# Mutations in a minibinder against a Halobacillus HPr domain-containing protein

The binder covers a strand surface of the Halobacillus HPr domain-containing protein, together with adjoining loops and short helical stretches. Exposed hydrophobic side chains lie there among histidines and charged groups. Computation, not experiment, supplies every structure and every judgement of whether binding rises, falls or holds.

Target sequence: MEVTRMEELSSYQLHLHQPLQTNQVMKLYKLVSKSNQNVYVHQNHLIADSGHLPKLMSFFLLMDINEPLVMIIDGEEVEQTFQEIESSWKDNIAEANCRRRYTDSIINSNSSIFV

Starting binder sequence: MSSKQERLDRLAFVFVLMFRAARGNPELKEEMYRRVDIITDGIARLIAEGELTEEKLDRIIETTEELLEEFRAAQ

Backbone model:
């Protein structure tokens, strides 16, 4: 039985100055592997699950540094997870913003009823 | 138009729902990755040919939503 209590889904937009190094991508993989979180990265038609290391490495190799990167975080304490990622990539990030619309996803439509 | 980007963002969201539906099932996850690769490769080809339209993206989104329901039913 699937229950989505206490889970959040948020998206963030990042612009990178320069490509991430392998160790920075590995830090994301390790963070996701140790947490109860799922982190997805998306740009145009490219998407990767950060828990799938080959796809994750391919994503960062193929992405266009001149386009925004979208990061989608699914789980508990989503904002804290993003802050850890942002800190790990601090030297590479030019700009980061929360998009915030995906907290009202189909799965979380119950939250709009409680307003 | 900007509405192509909105559709690509919507498609990415459907992919995320597929990832959630396949979670905890390694064989389903492998199948999901294969299906997502086929879809993204197809879009890449349409982009390269200058043939990616809003109408084609709507059909791709509909097909992907059908796949999502297949993965949900398999859980």
């Amino acid at each position: 039985m699937e229950v989505t209590r206490m889970e959040e889904l948020s998206s963030y937009q990042l612009h990178l100055h320069q490509p991430l190094q392998t160790n920075q991508v590995m830090k994301l993989y390790k963070l996701v592997s140790k947490s109860n979180q799922n982190v997805y990265v998306h740009q145009n038609h490219l998407i990767a699950d950060s828990g799938h290391l080959p796809k994750l490495m391919s994503f960062f190799l193929l992405m266009d540094i001149n386009e925004p990167l979208v990061m989608i975080i699914d789980g508990e304490e989503v904002e804290q997870t993003f802050q850890e990622i942002e800190s790990s990539w601090k030297d590479n990030i030019a700009e980061a913003n929360c998009r915030r619309r995906y907290t009202d996803s189909i799965i979380n439509s119950n939250s709009s009823i409680f307003v | 138009m900007s509405s192509k980007q909105e559709r690509l963002d919507r498609l990415a969201f459907v992919f995320v729902l597929m990832f959630r539906a396949a979670r905890g099932n390694p064989e389903l996850k492998e199948e999901m990755y294969r299906r997502v690769d086929i879809i993204t490769d197809g879009i890449a080809r349409l982009i390269a040919e200058g043939e990616l339209t809003e109408e084609k993206l709507d059909r791709i989104i509909e097909t992907t939503e059908e796949l999502l329901e297949e993965f949900r039913a398999a859980q």

The binder has three helices, and its starting interface comes mainly from the first two. All mutations are in the binder. Each mutant is made from, and compared with, the running best, initially the starting design.

## 1. F19W/I43V

Binder Phe19, in helix 1, rests against target Tyr40 and Ile47, while Ile43, in helix 2, meets target His45. The mutant is predicted to bind worse and is set aside. Val43 keeps its contact, but Trp19 retains only Tyr40. The larger ring may fit poorly, although the two effects are not separated.

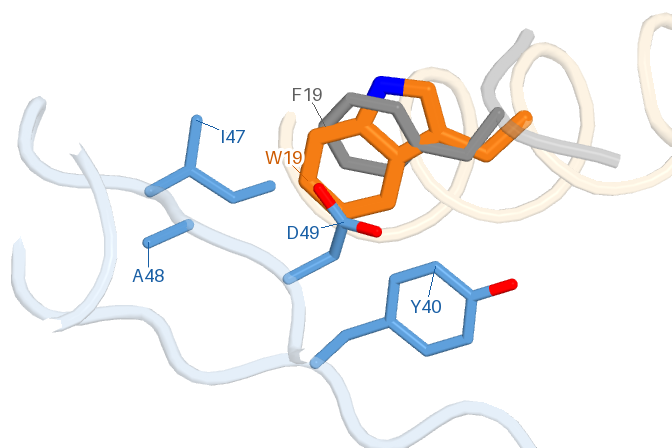
F19W near target Tyr40, Ile47, Ala48 and Asp49, with the old side chain gray, the new one orange and target residues blue. Here and below, any dashes link polar atoms that lie close in one sampled model; the text follows the consensus of the predictions, so the two can differ.

## 2. A44S

Ala44, in binder helix 2, only grazes target His45. With serine, the modelled interaction gets stronger, and A44S enters the running best. The new hydroxyl hydrogen-bonds to His45 with little added bulk, apparently outweighing a lost hydrogen bond between binder Asp9 and target His42.

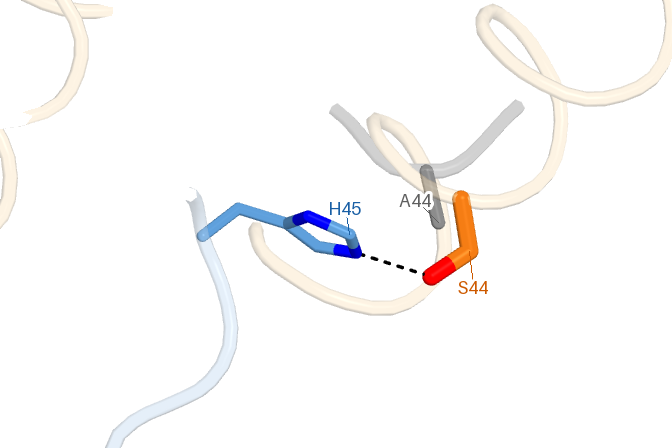
A44S beside target His45.

## 3. F15H

Binder Phe15, in helix 1, lies against target Ile47. Predicted affinity is higher with histidine, which is carried forward. The smaller, more polar ring preserves that contact, and binder Arg20 now reaches target Leu9. These contacts do not clearly explain the gain.

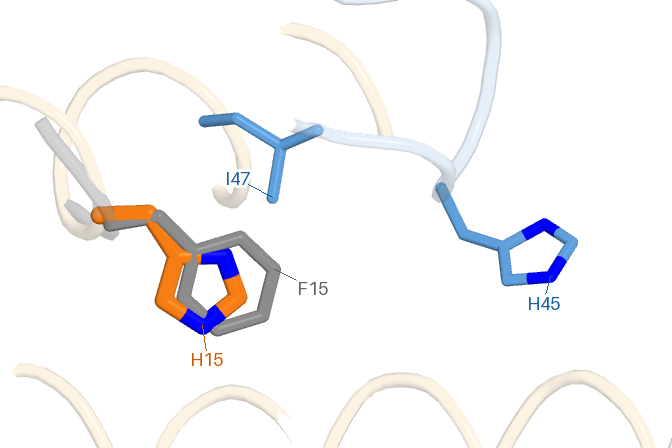
F15H with target His45 and Ile47.

## 4. I61E/E69Q

In binder helix 3, Ile61 has no lasting target contact and Glu69 hydrogen-bonds to target Asn110. The pair is expected to reduce affinity greatly and is dropped. Gln69 keeps the hydrogen bond, but binder Leu8 loses target His45 and Arg20 loses target Leu9. A charge at position 61 might disturb the binder's own packing.

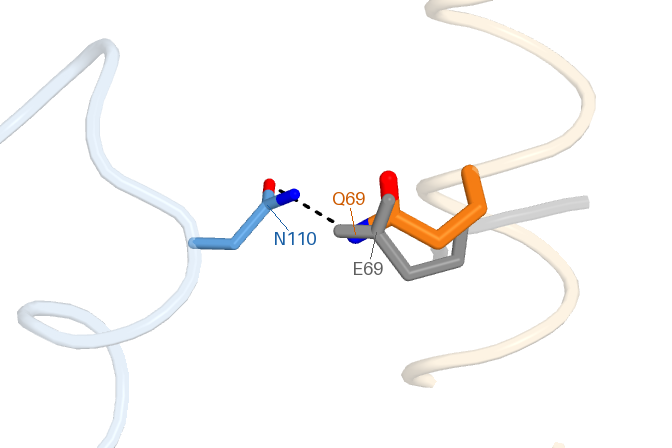
E69Q beside target Asn110.

## 5. I43F/E65R

Binder Ile43 contacts target His45, and Glu65, in helix 3, brushes target Ser111 and Ser112. The modelled interaction becomes much weaker, so neither mutation is kept. Phe43 reaches target Asn44 as well as His45, while Arg65 skims Ser112. The binder shifts, and its Leu8 loses both Asn44 and His45, possibly crowded out by the new ring.

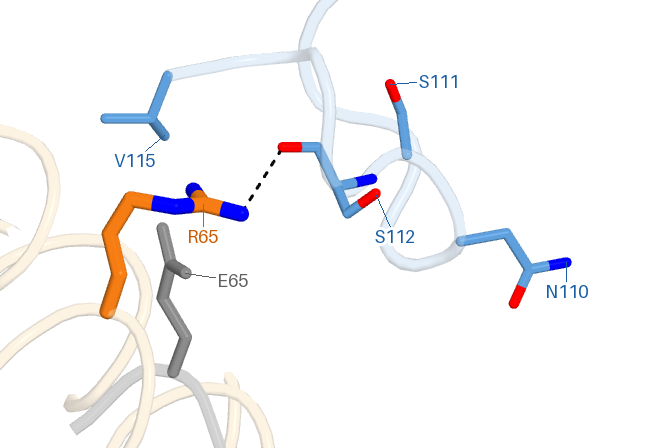
E65R near target Asn110, Ser111, Ser112 and Val115.

## 6. F13L

Binder Phe13, in helix 1, nestles among target Leu9, Tyr102 and Ile106. Leucine lowers predicted affinity, and phenylalanine stays. Leu13 touches only Tyr102, suggesting that this hydrophobic patch needs the breadth of a ring.

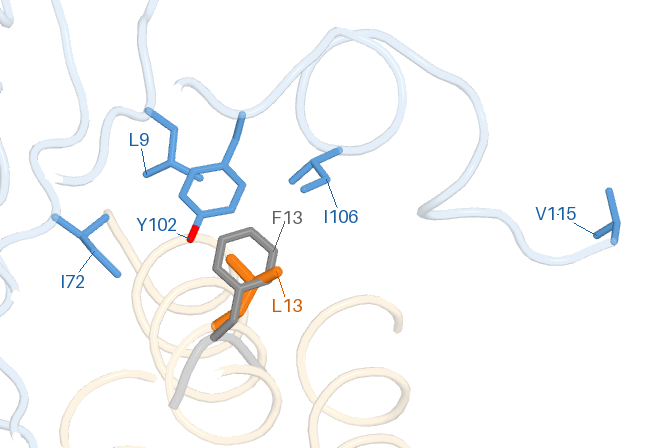
F13L among target Leu9, Ile72, Tyr102, Ile106 and Val115.

## 7. F13K/R20Y

Binder Phe13 occupies that same patch, while Arg20, also in helix 1, touches target Leu9 and forms a salt bridge with target Asp74. This mutant is predicted to bind far worse and is discarded. No reliable bound arrangement emerges, so its contacts are unknown. Putting a charge in the hydrophobic patch and removing the salt bridge could each contribute.

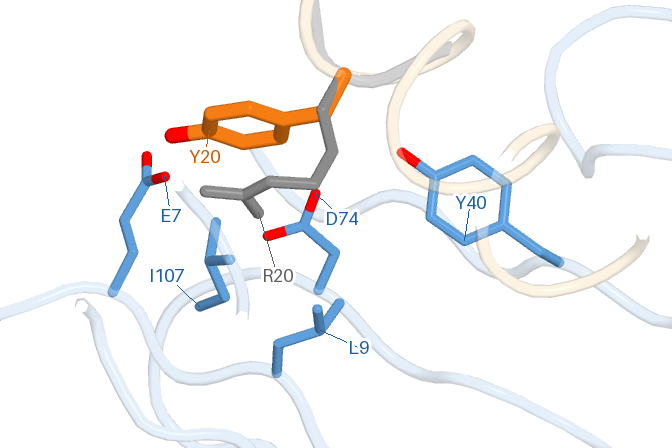
R20Y, with the mutant laid onto the earlier design's pose, near target Glu7, Leu9, Tyr40, Asp74 and Ile107.

## 8. F19W/I61Q

Binder Phe19 sits against target Tyr40, Ile47 and Asp49, whereas Ile61 makes no persistent target contact. Predicted affinity falls sharply, leaving the running best unchanged. Trp19 keeps Tyr40 but otherwise moves to target Gln37, Asn38 and Asp74. Binder His15 loses target Ile47, and binder Arg23 loses a salt bridge to Asp74. Both mutations echo earlier losses, at positions 19 and 61, so either may be responsible.

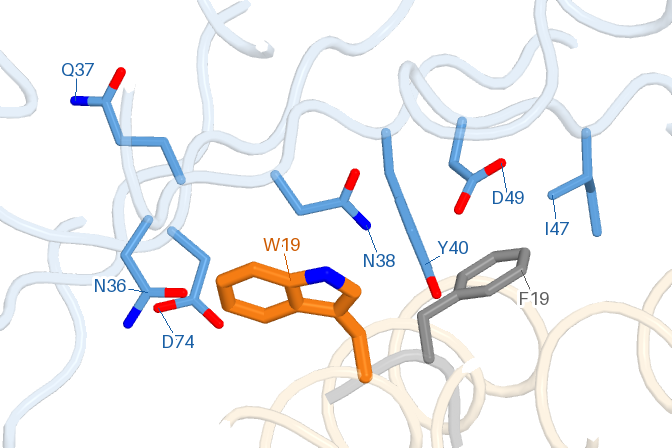
F19W near target Gln37, Asn38, Tyr40, Ile47, Asp49 and Asp74.

## 9. S3A/T40I

Binder Ser3, early in helix 1, has no stable target contact, and Thr40, in helix 2, lightly touches target His45 and Ile47. Together the mutations are expected to enhance affinity, and both are retained. Ala3 stays clear of the target, Ile40 settles against target Ile47, and binder Tyr33 gains target Lys55. Better hydrophobic packing is plausible, though alanine may also help by favoring the helix.

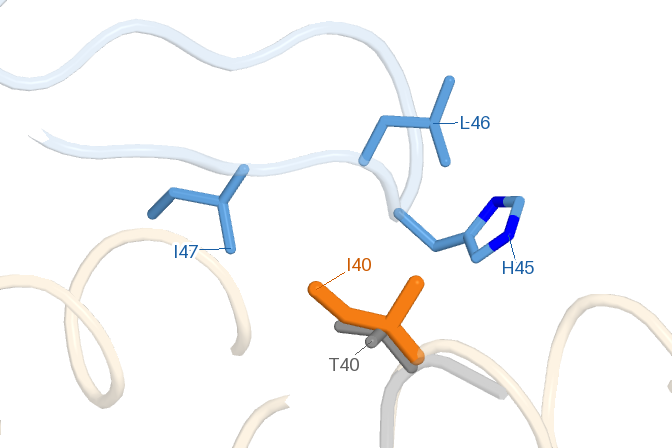
T40I beside target His45, Leu46 and Ile47.

## 10. I43V/E69A

Binder Ile43 meets target His45, while Glu69 by now has no consistent target contact. The mutant is predicted to bind better and becomes the running best. Val43 still meets His45, and Ala69 just reaches target Asn110. Binder Arg10 gains a hydrogen bond to target Ser112 and Phe13 gains target Val115, although Arg20 loses target Ile107 and a salt bridge to target Glu7. The target's C-terminal loop may fit more closely, but neither mutation can be credited alone.

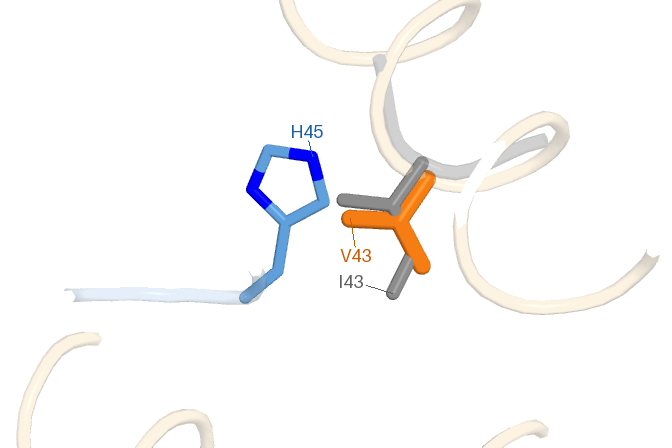
I43V beside target His45.

## 11. Y33L

Tyr33, in binder helix 2, hydrogen-bonds to target Asp49 and leans on it, His52 and Lys55. Leucine makes the modelled interaction far weaker and is rejected. Only a faint His52 contact remains at this position, despite a new salt bridge from binder Lys29 to Asp49. This polar site probably rewards tyrosine's combination of ring and hydroxyl.

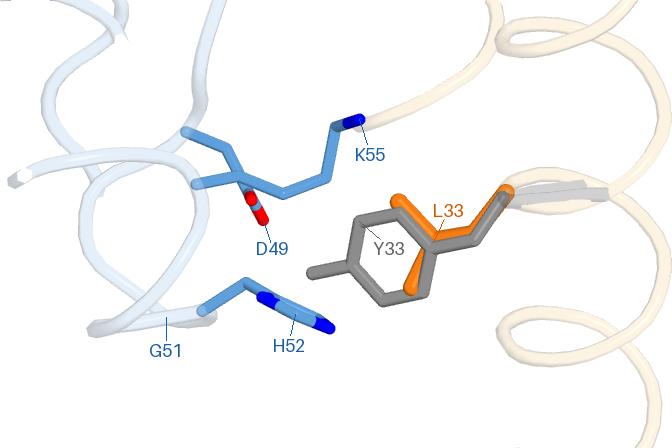
Y33L near target Asp49, Gly51, His52 and Lys55.

## 12. R20Q

Binder Arg20 runs along target Leu9 and Tyr40 and pairs its charge with target Asp74. Predicted affinity is lower with glutamine, so arginine remains. Gln20 hydrogen-bonds to Asp74 but gives up the salt bridge and packing, suggesting that both charge and reach matter.

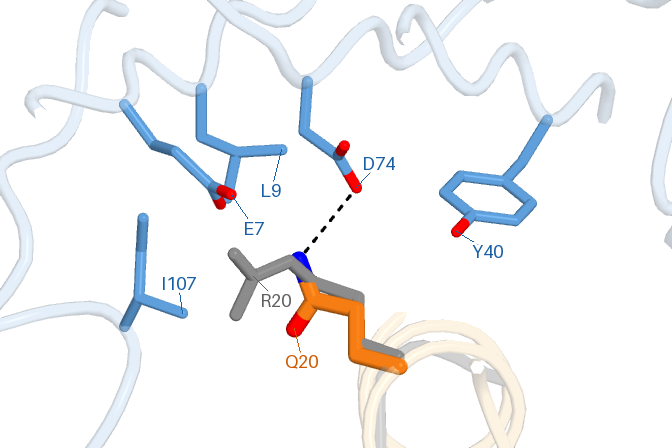
R20Q among target Glu7, Leu9, Tyr40, Asp74 and Ile107.

## 13. R20H

The same binder arginine, bridging to target Asp74 beside Leu9 and Tyr40, becomes histidine. This is expected to reduce affinity substantially and is not adopted. His20 hydrogen-bonds to Asp74 and touches target Ile107, while several contacts elsewhere disappear. Short and mostly neutral, histidine seems unable to replace the ion pair.

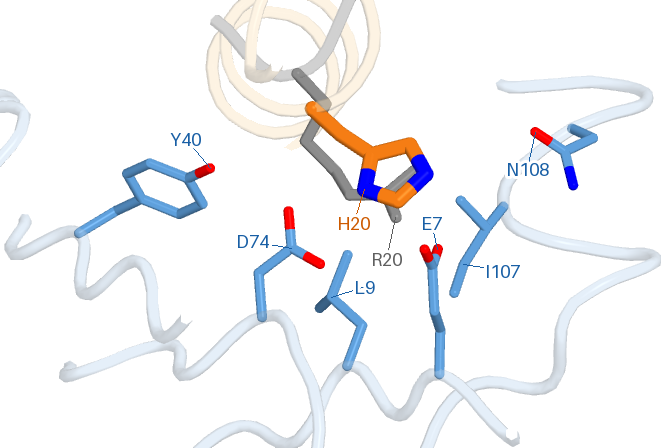
R20H near target Glu7, Leu9, Tyr40, Asp74 and Ile107.

## 14. L17E

Binder Leu17, in helix 1, contacts target Ile107. The modelled interaction gets weaker with glutamate, and leucine is kept. Glu17 finds no regular partner, and binder Phe13 loses target Ile106. A carboxylate is probably a poor neighbor for these isoleucines.

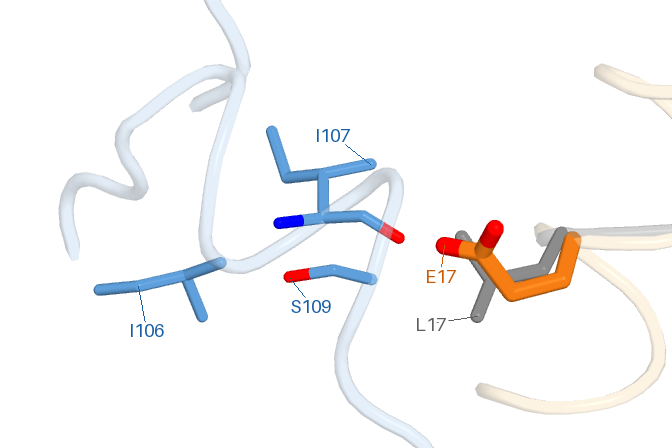
L17E near target Ile106, Ile107 and Ser109.

## 15. R72L

Arg72, in binder helix 3, hydrogen-bonds to target Asn110 and to the backbone of target Ile107, Asn108 and Ser109. The leucine mutant is predicted to bind worse and is not pursued. Leu72 merely grazes Asn110, and binder Phe13 and Leu17 lose target Ile106 and Ile107, respectively. Arginine's hydrogen-bond donors may hold this target segment against helix 1.

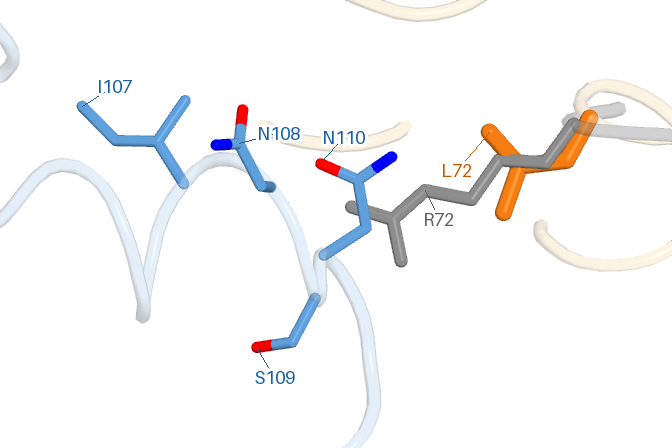
R72L beside target Ile107, Asn108, Ser109 and Asn110.

## 16. R20Y/D37N

Binder Arg20 forms a salt bridge with target Asp74, and Asp37, in helix 2, forms another with target Lys55. Predicted affinity is much lower, and the running best stands. The binder shifts, with Tyr20 against target Leu9 and Ile107 and Asn37 scarcely reaching Lys55. Losing both ion pairs is the likely cause, but the share due to D37N is unknown.

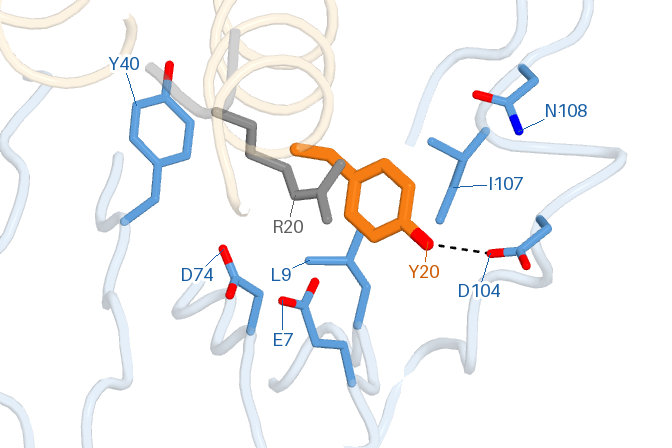
R20Y near target Glu7, Leu9, Tyr40, Asp74 and Ile107.

## 17. F19Q/Y33E

Binder Phe19 covers target Tyr40, Ile47, Ala48 and Asp49, while Tyr33 engages target Asp49, His52 and Lys55. The modelled interaction weakens greatly, and both mutations are discarded. Gln19 keeps only Tyr40, and Glu33 makes no sustained contact. Aromatic packing is lost at both sites, and Asp49 may also repel the glutamate.

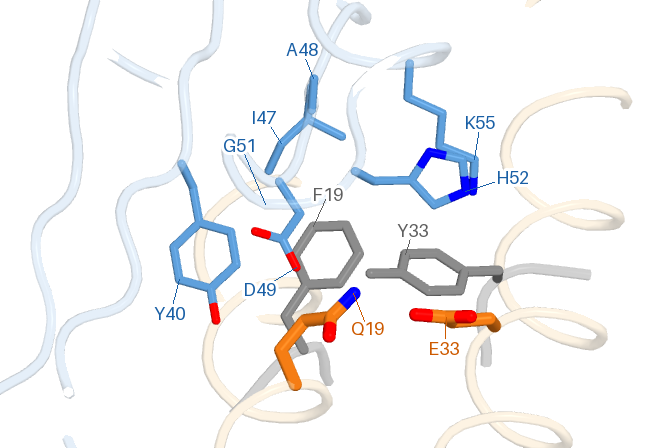
F19Q/Y33E with target Tyr40, Ile47, Asp49, His52 and Lys55.

## The final design and the target's preferences

The overall best is mutant 10, which carries S3A/F15H/T40I/I43V/A44S/E69A. It is predicted to bind far better than the starting design, with a confidently modelled interface.

Final binder sequence: MSAKQERLDRLAFVHVLMFRAARGNPELKEEMYRRVDIIIDGVSRLIAEGELTEEKLDRIIETTEELLAEFRAAQ

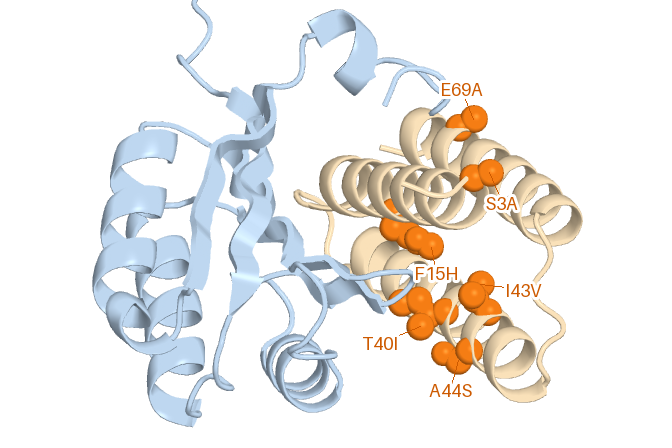
The final complex, with the target pale blue, the binder pale orange and side chains that differ from the start as orange spheres.

On binder helix 1, the predictions favor Phe13 in the target's Leu9, Tyr102 and Ile106 patch, hydrophobic Leu17 against target Ile107, and long, positive Arg20 against target Asp74. Beside target Ile47, they prefer histidine to phenylalanine at binder position 15. Phenylalanine appears to suit position 19, although its replacements all came with a second mutation.

On helix 2, they favor Tyr33 for target Asp49 and a small hydrogen-bonding residue, Ser44, for target His45. Hydrophobic Ile40, compact Val43 and the Asp37 salt bridge to target Lys55 also belong to the best design, but were never tested singly. On helix 3, they favor Arg72 for hydrogen bonds to the target's backbone.

The predictions argue against trading these aromatic or arginine anchors for leucine, neutralizing position 20, or placing a charge beside the target's hydrophobic residues. With less certainty, they also disfavor larger side chains at binder positions 19 and 43, and polar ones at position 61, even though it makes no steady contact with the target.